The target is the putative mRNA interferase YoeB from Bacteroidota.

Target sequence: MEVIYSEKAQKDREFWKKSGNKAIMNKISALIEDIQLHPYEGLGKPEQLKHQLSGRWSRRINKEHRIIYKVTEENTIEILDILSLKGHYE

Starting binder sequence: LYFSALYPKMTAKAFEILLKEAEKRGLLVKAEDGEGELRKGDFVVFLDLDEKEKELEVLVISKNKEVLKEGTELMKEIVEYAKENQ

Computed backbone of the complex, before any changes:
């Protein structure tokens, strides 16, 4: 599936890139690839967000951070957030 | 390139045994609070233990297909050892 990044997600990507943490960058890349292959299951404990009518989902990066995304009506993956703190996406 | 697996019936004790066995087999280990980062040459491993559900998520990453295969098989062996000895 095709992937697009929101304005927030683009800024989050630059944050991680600037951090110099290559290992976490590799993990984020693996998570996004996994989302493309099977958006509702797999790596990072996929979870549909509560009280959301938008169909938003999360994948775990680590204890503090999540990737927030959705599958659009055009069957595209939109990455909404790559720096989301635990508990902020509810 | 990555490989991932979810292993059931994994306790905090098993996780500690896994980390010790990984060090014994030459992996560099950095771990805290049920999360681990293991490294050897051209592959890296991320570990995430859900203590409540007793499930361990293992993620192996490498740019090289053969290194990924080797790292994946090594991690399968280490996880099985930890599972049998918990």
């Amino acid at each position: 599936m095709e992937v697009i990044y929101s304005e927030k997600a683009q800024k989050d990507r630059e944050f991680w890139k600037k951090s110099g943490n290559k290992a976490i960058m590799n993990k984020i890349s693996a998570l996004i690839e996994d989302i493309q292959l099977h958006p509702y299951e797999g790596l990072g404990k996929p979870e549909q967000l509560k009280h959301q009518l938008s169909g938003r989902w999360s994948r775990r990066i680590n204890k503090e951070h999540r990737i927030i995304y959705k599958v659009t009506e055009e069957n595209t993956i939109e990455i909404l957030d790559i720096l989301s703190l635990k508990g902020h996406y509810e | 390139l990555y490989f991932s697996a979810l292993y059931p019936k994994m306790t905090a004790k098993a996780f500690e045994i896994l980390l010790k066995e990984a060090e014994k087999r030459g992996l560099l280990v950095k771990a805290e609070d049920g999360e681990g980062e293991l490294r050897k040459g051209d592959f890296v491993v991320f570990l995430d233990l859900d203590e409540k559900e007793k499930e361990l998520e293992v993620l192996v990453i490498s740019k090289n297909k053969e290194v990924l295969k080797e790292g994946t098989e090594l991690m399968k062996e280490i996880v099985e050892y930890a599972k049998e000895n918990q």

Every structure here, and every gain, loss or tie, is a computational estimate rather than a measurement.

What happens with E32->A, which trims a binder glutamate in strand 2 that only grazes the target's K63? Predicted binding is about the same, so the starting design remains the running best. The alanine makes no lasting contact, which suggests that the glancing touch on the lysine contributes little.

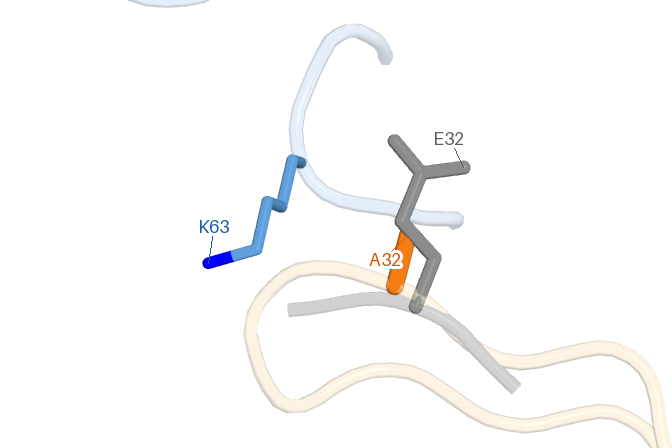
E32->A near the target's K63, with the old side chain in gray, the new one in orange and target residues in blue. These views use one predicted model apiece and draw its polar contacts as dashes; the discussion ignores those that don't recur across predictions.

How does the binder respond to a pair of aromatics, E32->W and E37->Y? Its E32 brushes the target's K63, and its E37, in strand 3, brushes A23. The variant scores below the running best and is set aside. The model cannot place it on the target with confidence. Bulky rings or lost negative charge could be responsible, and the two mutations cannot be judged separately.

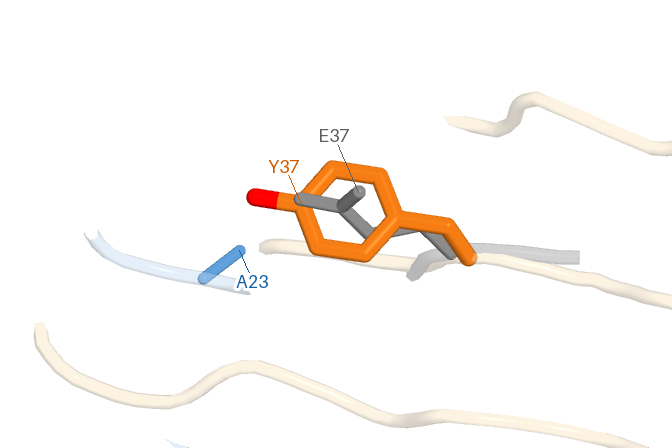
E37->Y near the target's A23.

What about V44->L, at a strand 4 position where the binder's valine has no consistent contact with the target? Predicted binding is much stronger, and this variant becomes the running best. The leucine rests against the target's A23, in a helix. Being one carbon longer, it probably bridges a gap that valine leaves open, burying nonpolar surface against the small alanine.

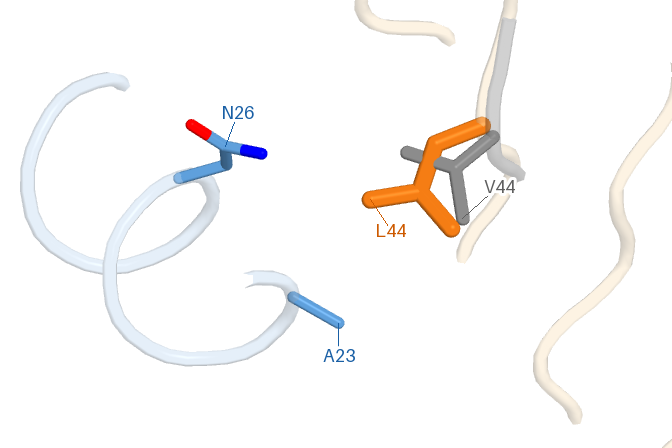
V44->L with the target's A23 and N26.

Does side-chain length matter in D33->E? The binder's D33 sits in a loop, lying against the target's K63 and making a backbone hydrogen bond to it. The prediction is essentially level, and the running best keeps aspartate. Glutamate retains the hydrogen bond but loses the close packing, so that packing seems to count for little.

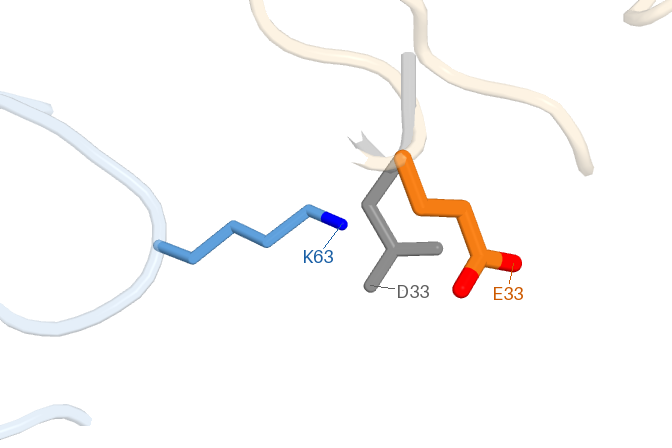
D33->E beside the target's K63.

What follows from D48->K, a charge reversal in strand 4, where the binder's aspartate lies against the target's R60 and forms a salt bridge with it? The variant comes out far behind in the prediction and is dropped. No reliable bound arrangement emerges. The likely reason is electrostatic: an attraction to the arginine is replaced by two positive groups facing each other.

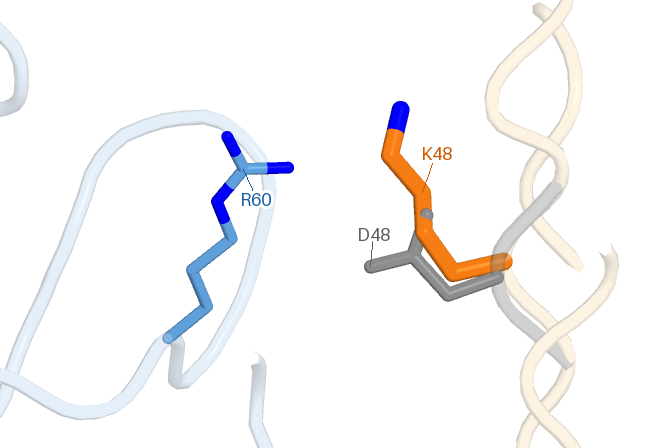
D48->K opposite the target's R60.

What do Y2->N and V29->K do together? The binder's Y2, in strand 1, covers the target's helical A30, E33 and D34 and hydrogen-bonds to D34, while V29, in strand 2, makes no regular contact. The pair is expected to hurt binding badly and is not kept. N2 offers only a hydrogen bond to the target's E33, and K29 stays out of the interface. Elsewhere, the binder's D33 trades its backbone hydrogen bond to K63 for a salt bridge. Losing the ring's coverage of the helix is a plausible cause, though an indirect effect of K29 cannot be excluded.

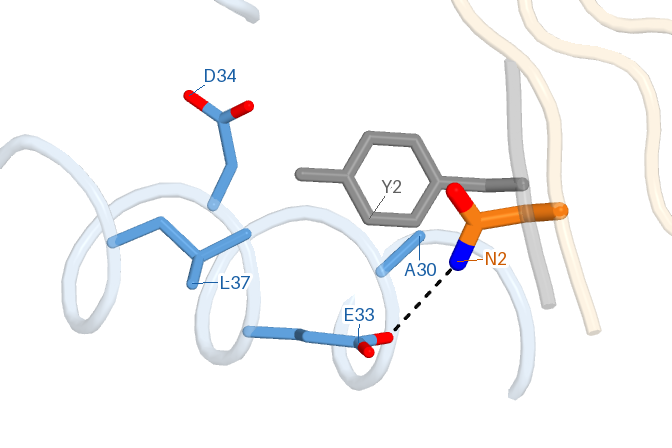
Y2->N with the target's A30, E33, D34 and L37.

How does E35->D fare, with the same charge on a shorter arm? From strand 3, the binder's E35 forms a salt bridge with the target's R60, leans on N62 and K63, and hydrogen-bonds to the K63 backbone. The variant underperforms in silico, so glutamate stays. Aspartate holds on to K63 but loses R60 and N62. The binder's D33 also loses its backbone hydrogen bond to K63, and its D50 no longer nestles against the target's K45. Apparently the charge needs glutamate's reach to engage the arginine.

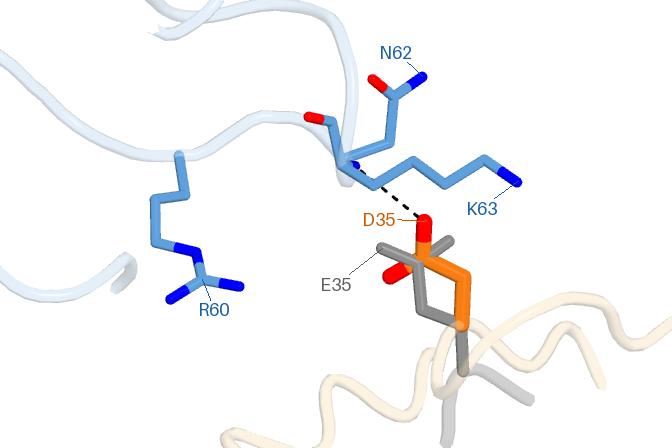
E35->D with the target's R60, N62 and K63.

What is the effect of E57->R in strand 5? Here the binder's glutamate lies along the target's L43 and hydrogen-bonds to the backbone of G44, both in a loop. Predicted binding is far weaker, and the running best is unchanged. The model finds no convincing way to dock the variant. A carboxylate can accept a hydrogen bond from a backbone NH, which arginine's side chain cannot, and the target's nearby K45 may also repel the new positive charge.

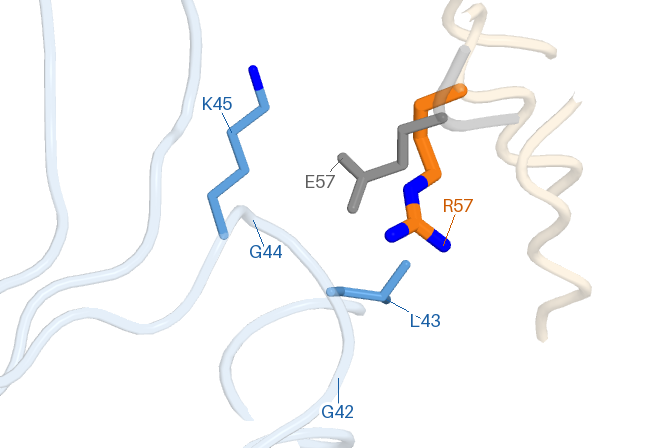
E57->R with the target's G42, L43, G44 and K45.

Where does A5->P lead, given that this strand 1 alanine of the binder has no stable contact with the target? It comes out ahead in the prediction and joins L44 in the running best. The proline itself only skims the target's L43, but its neighbors rearrange. The binder's L1 now meets N26, and F3 settles onto the target's A30 and E33, while Y2 gives up those residues and its hydrogen bond to D34. Proline restricts the backbone, so the gain may come from repositioning the start of the chain, with F3 taking over the helix face.

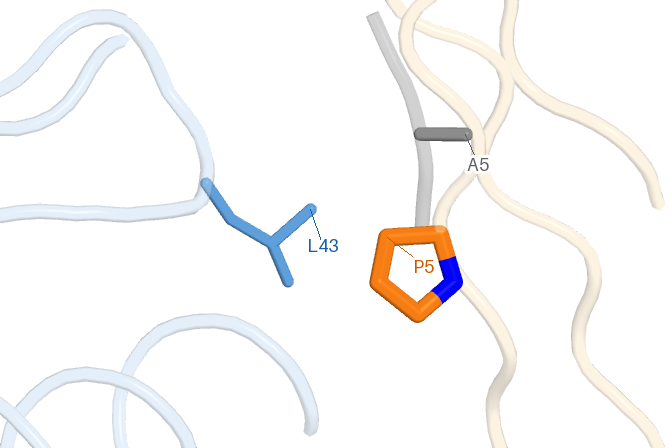
A5->P near the target's L43.

What comes of placing leucine at two sites, F3->L and I61->L? The binder's F3 spans the target's A30, E33, D34 and L43, and its I61, in strand 5, sits against N26. The variant scores far below the running best, and neither mutation is retained. Its position on the target is uncertain. Leucine lacks the broad, flat face of phenylalanine and branches differently from isoleucine, so either change could spoil the fit.

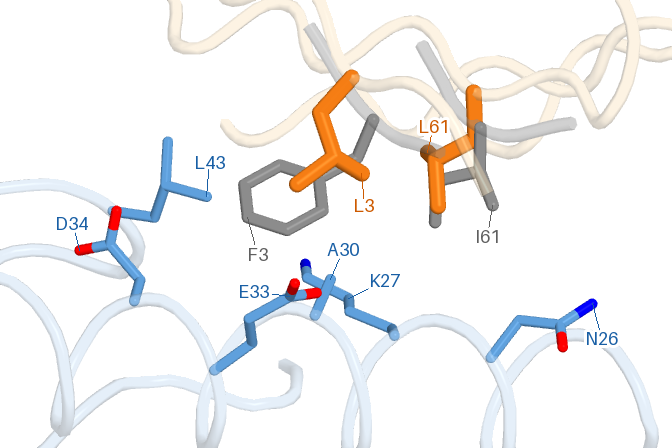
F3->L and I61->L with the target's N26, K27, A30, E33, D34 and L43.

And what of D33->I with F46->W? The binder's D33 now has only a faint touch on the target's K63, while F46, in strand 4, presses against A23 and K27. Predicted binding falls sharply, so the running best stands. There is no trustworthy model of this complex. Tryptophan may be too large for the space against the helix, or isoleucine may suit the loop beside the lysine poorly, and this variant cannot tell those explanations apart.

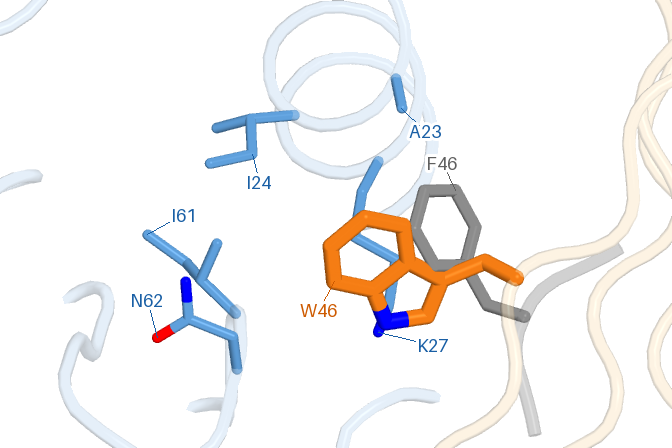
F46->W with the target's A23, I24, K27, I61 and N62.

What changes when L1->Q and F3->Y add polar groups to the start of the binder? L1 rests on the target's N26, and F3 lies across A30, E33, D34 and L43. This variant outperforms the running best in silico and takes its place. Q1 stays against N26 and adds a hydrogen bond to its backbone, while Y3 keeps the ring's contacts and adds a hydrogen bond to D34. Each seems to gain a polar partner without sacrificing packing, although the credit cannot be divided between them.

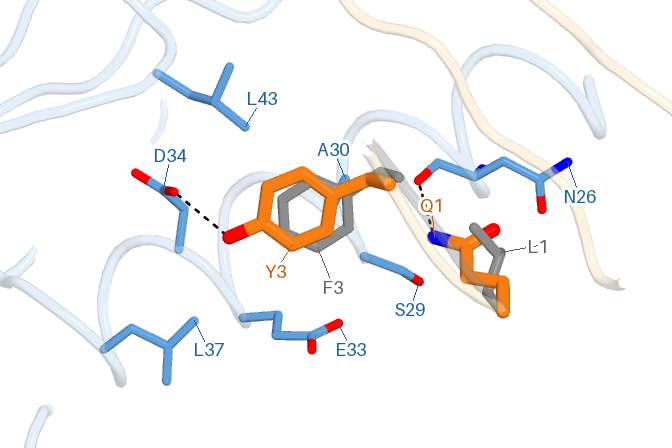
F3->Y and L1->Q with the target's N26, S29, A30, E33, D34, L37 and L43.

How does the prediction treat I61->N, which sets an amide where the binder's isoleucine meets the target's N26? The mutation is expected to hurt greatly and is discarded. The model cannot settle on a bound structure. Two asparagines could in principle hydrogen-bond, but this position appears to need isoleucine's nonpolar, beta-branched shape, which also suits a strand. That reading fits the earlier variant containing L61, though that one also carried a second mutation.

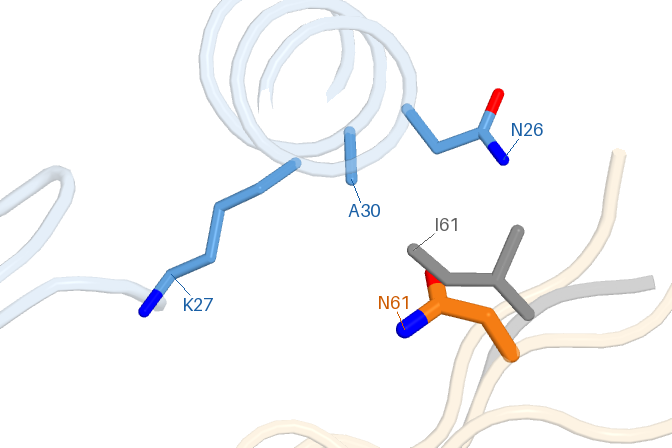
I61->N with the target's N26, K27 and A30.

What does Y3->L do on its own? The binder's tyrosine covers the target's A30, E33, D34 and L43 and hydrogen-bonds to D34. The variant finishes far behind in the prediction, and tyrosine is kept. Leucine reaches only A30, and the binder's L59 also slips off the target's K27. An aromatic ring seems necessary to span the surface from the helix to L43, which may also help explain the earlier result with F3->L.

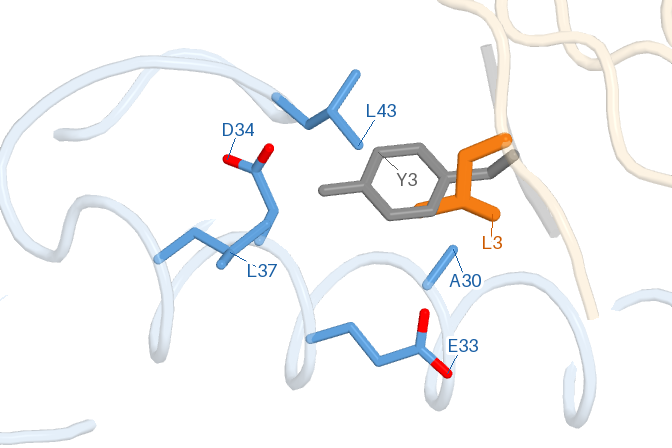
Y3->L with the target's A30, E33, D34, L37 and L43.

What is the result of E37->A, where the binder's glutamate makes only marginal contact with the target's A23? Predicted binding is weaker, so E37 remains in the running best. Alanine has no persistent contact, but so small a loss hardly explains the outcome. The glutamate might support the binder's fold or offer a longer-range attraction to the target's lysines. Either would be consistent with the earlier variant containing Y37.

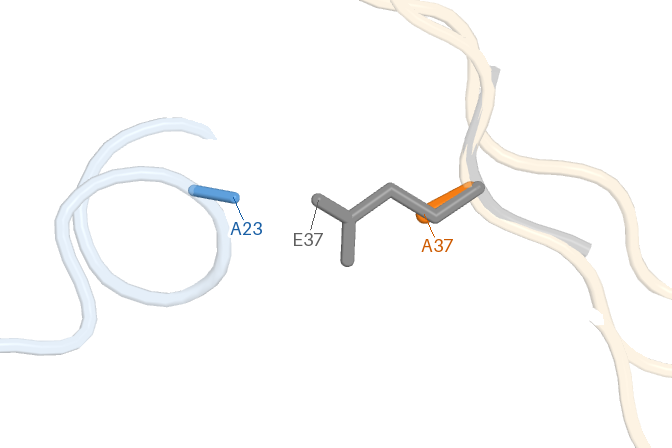
E37->A near the target's A23.

How do L44->E and E57->G play out together? The binder's L44 sits on the target's A23, and its E57 touches L43 and hydrogen-bonds to the G44 backbone. The variant underperforms by a wide margin in silico and is not carried forward. No dependable binding geometry is found. One mutation puts a charge against a nonpolar patch, and the other removes a side chain and may loosen the strand, so either or both could be responsible.

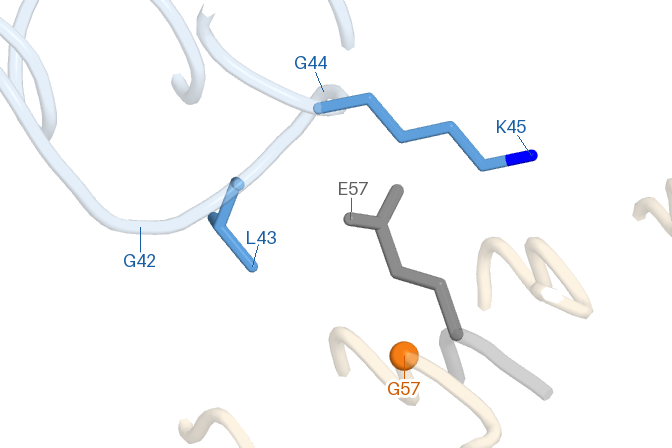
E57->G with the target's G42, L43, G44 and K45.

What about E57->K, which puts a flexible amine in place of the binder glutamate that contacts the target's L43 and the G44 backbone? It scores far below the running best, which keeps E57. The model gives this variant no secure placement. Lysine, like arginine and glycine, has no side-chain acceptor for a backbone hydrogen bond, a shared lack that could explain every result at this position. Repulsion from the target's K45 may add to the cost for the positive residues.

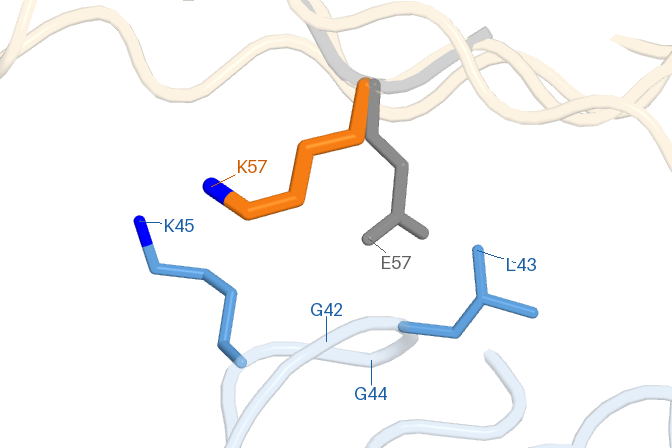
E57->K, laid onto the earlier design's pose, with the target's G42, L43, G44 and K45.

The best design overall carries L1->Q, F3->Y, A5->P and V44->L. Its predicted binding is much stronger than that of the starting design, and its interface is modelled with confidence.

Final binder sequence: QYYSPLYPKMTAKAFEILLKEAEKRGLLVKAEDGEGELRKGDFLVFLDLDEKEKELEVLVISKNKEVLKEGTELMKEIVEYAKENQ

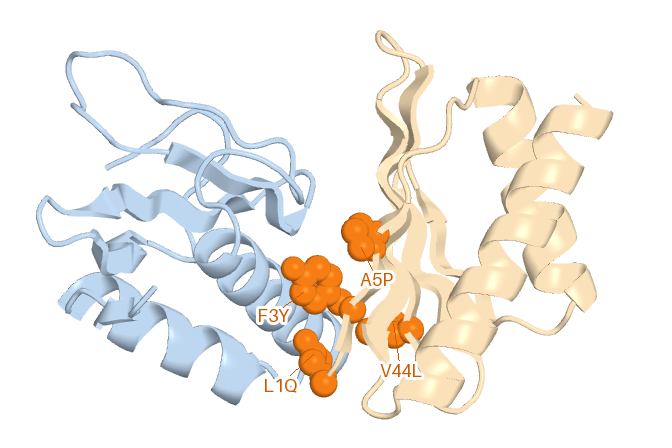
The whole final complex, with the target in pale blue, the binder in pale orange and the side chains that differ from the start as orange spheres.

So what does this target want from a binder? Along its helix from A23 to D34, the predictions favor closely fitted, mostly nonpolar side chains: leucine at binder position 44 against A23, and isoleucine at 61 against N26. They favor an aromatic ring at 3, spanning the target's A30, E33, D34 and L43, with proline at 5 apparently helping to place it. Tyrosine at 3 and glutamine at 1, tested only together, add hydrogen bonds to the target's D34 and the N26 backbone. The binder's F46 and L59 complete the modelled packing around the target's K27, though neither is varied alone.

On the target's neighboring strand and loops, the predictions favor acidic partners. The binder's D48 and the full-length glutamate at 35 pair with R60, and its E57 meets the G44 backbone. Its D50 pairs with the target's K45 in the model, but is untested. Glutamate is also preferred at binder position 37, for less clear reasons, while 32 tolerates alanine and 33 takes either acid. The changes to avoid, by these predictions, are positive charge at 48 or 57, a shorter acid at 35, leucine in place of the ring at 3, and a polar amide at 61.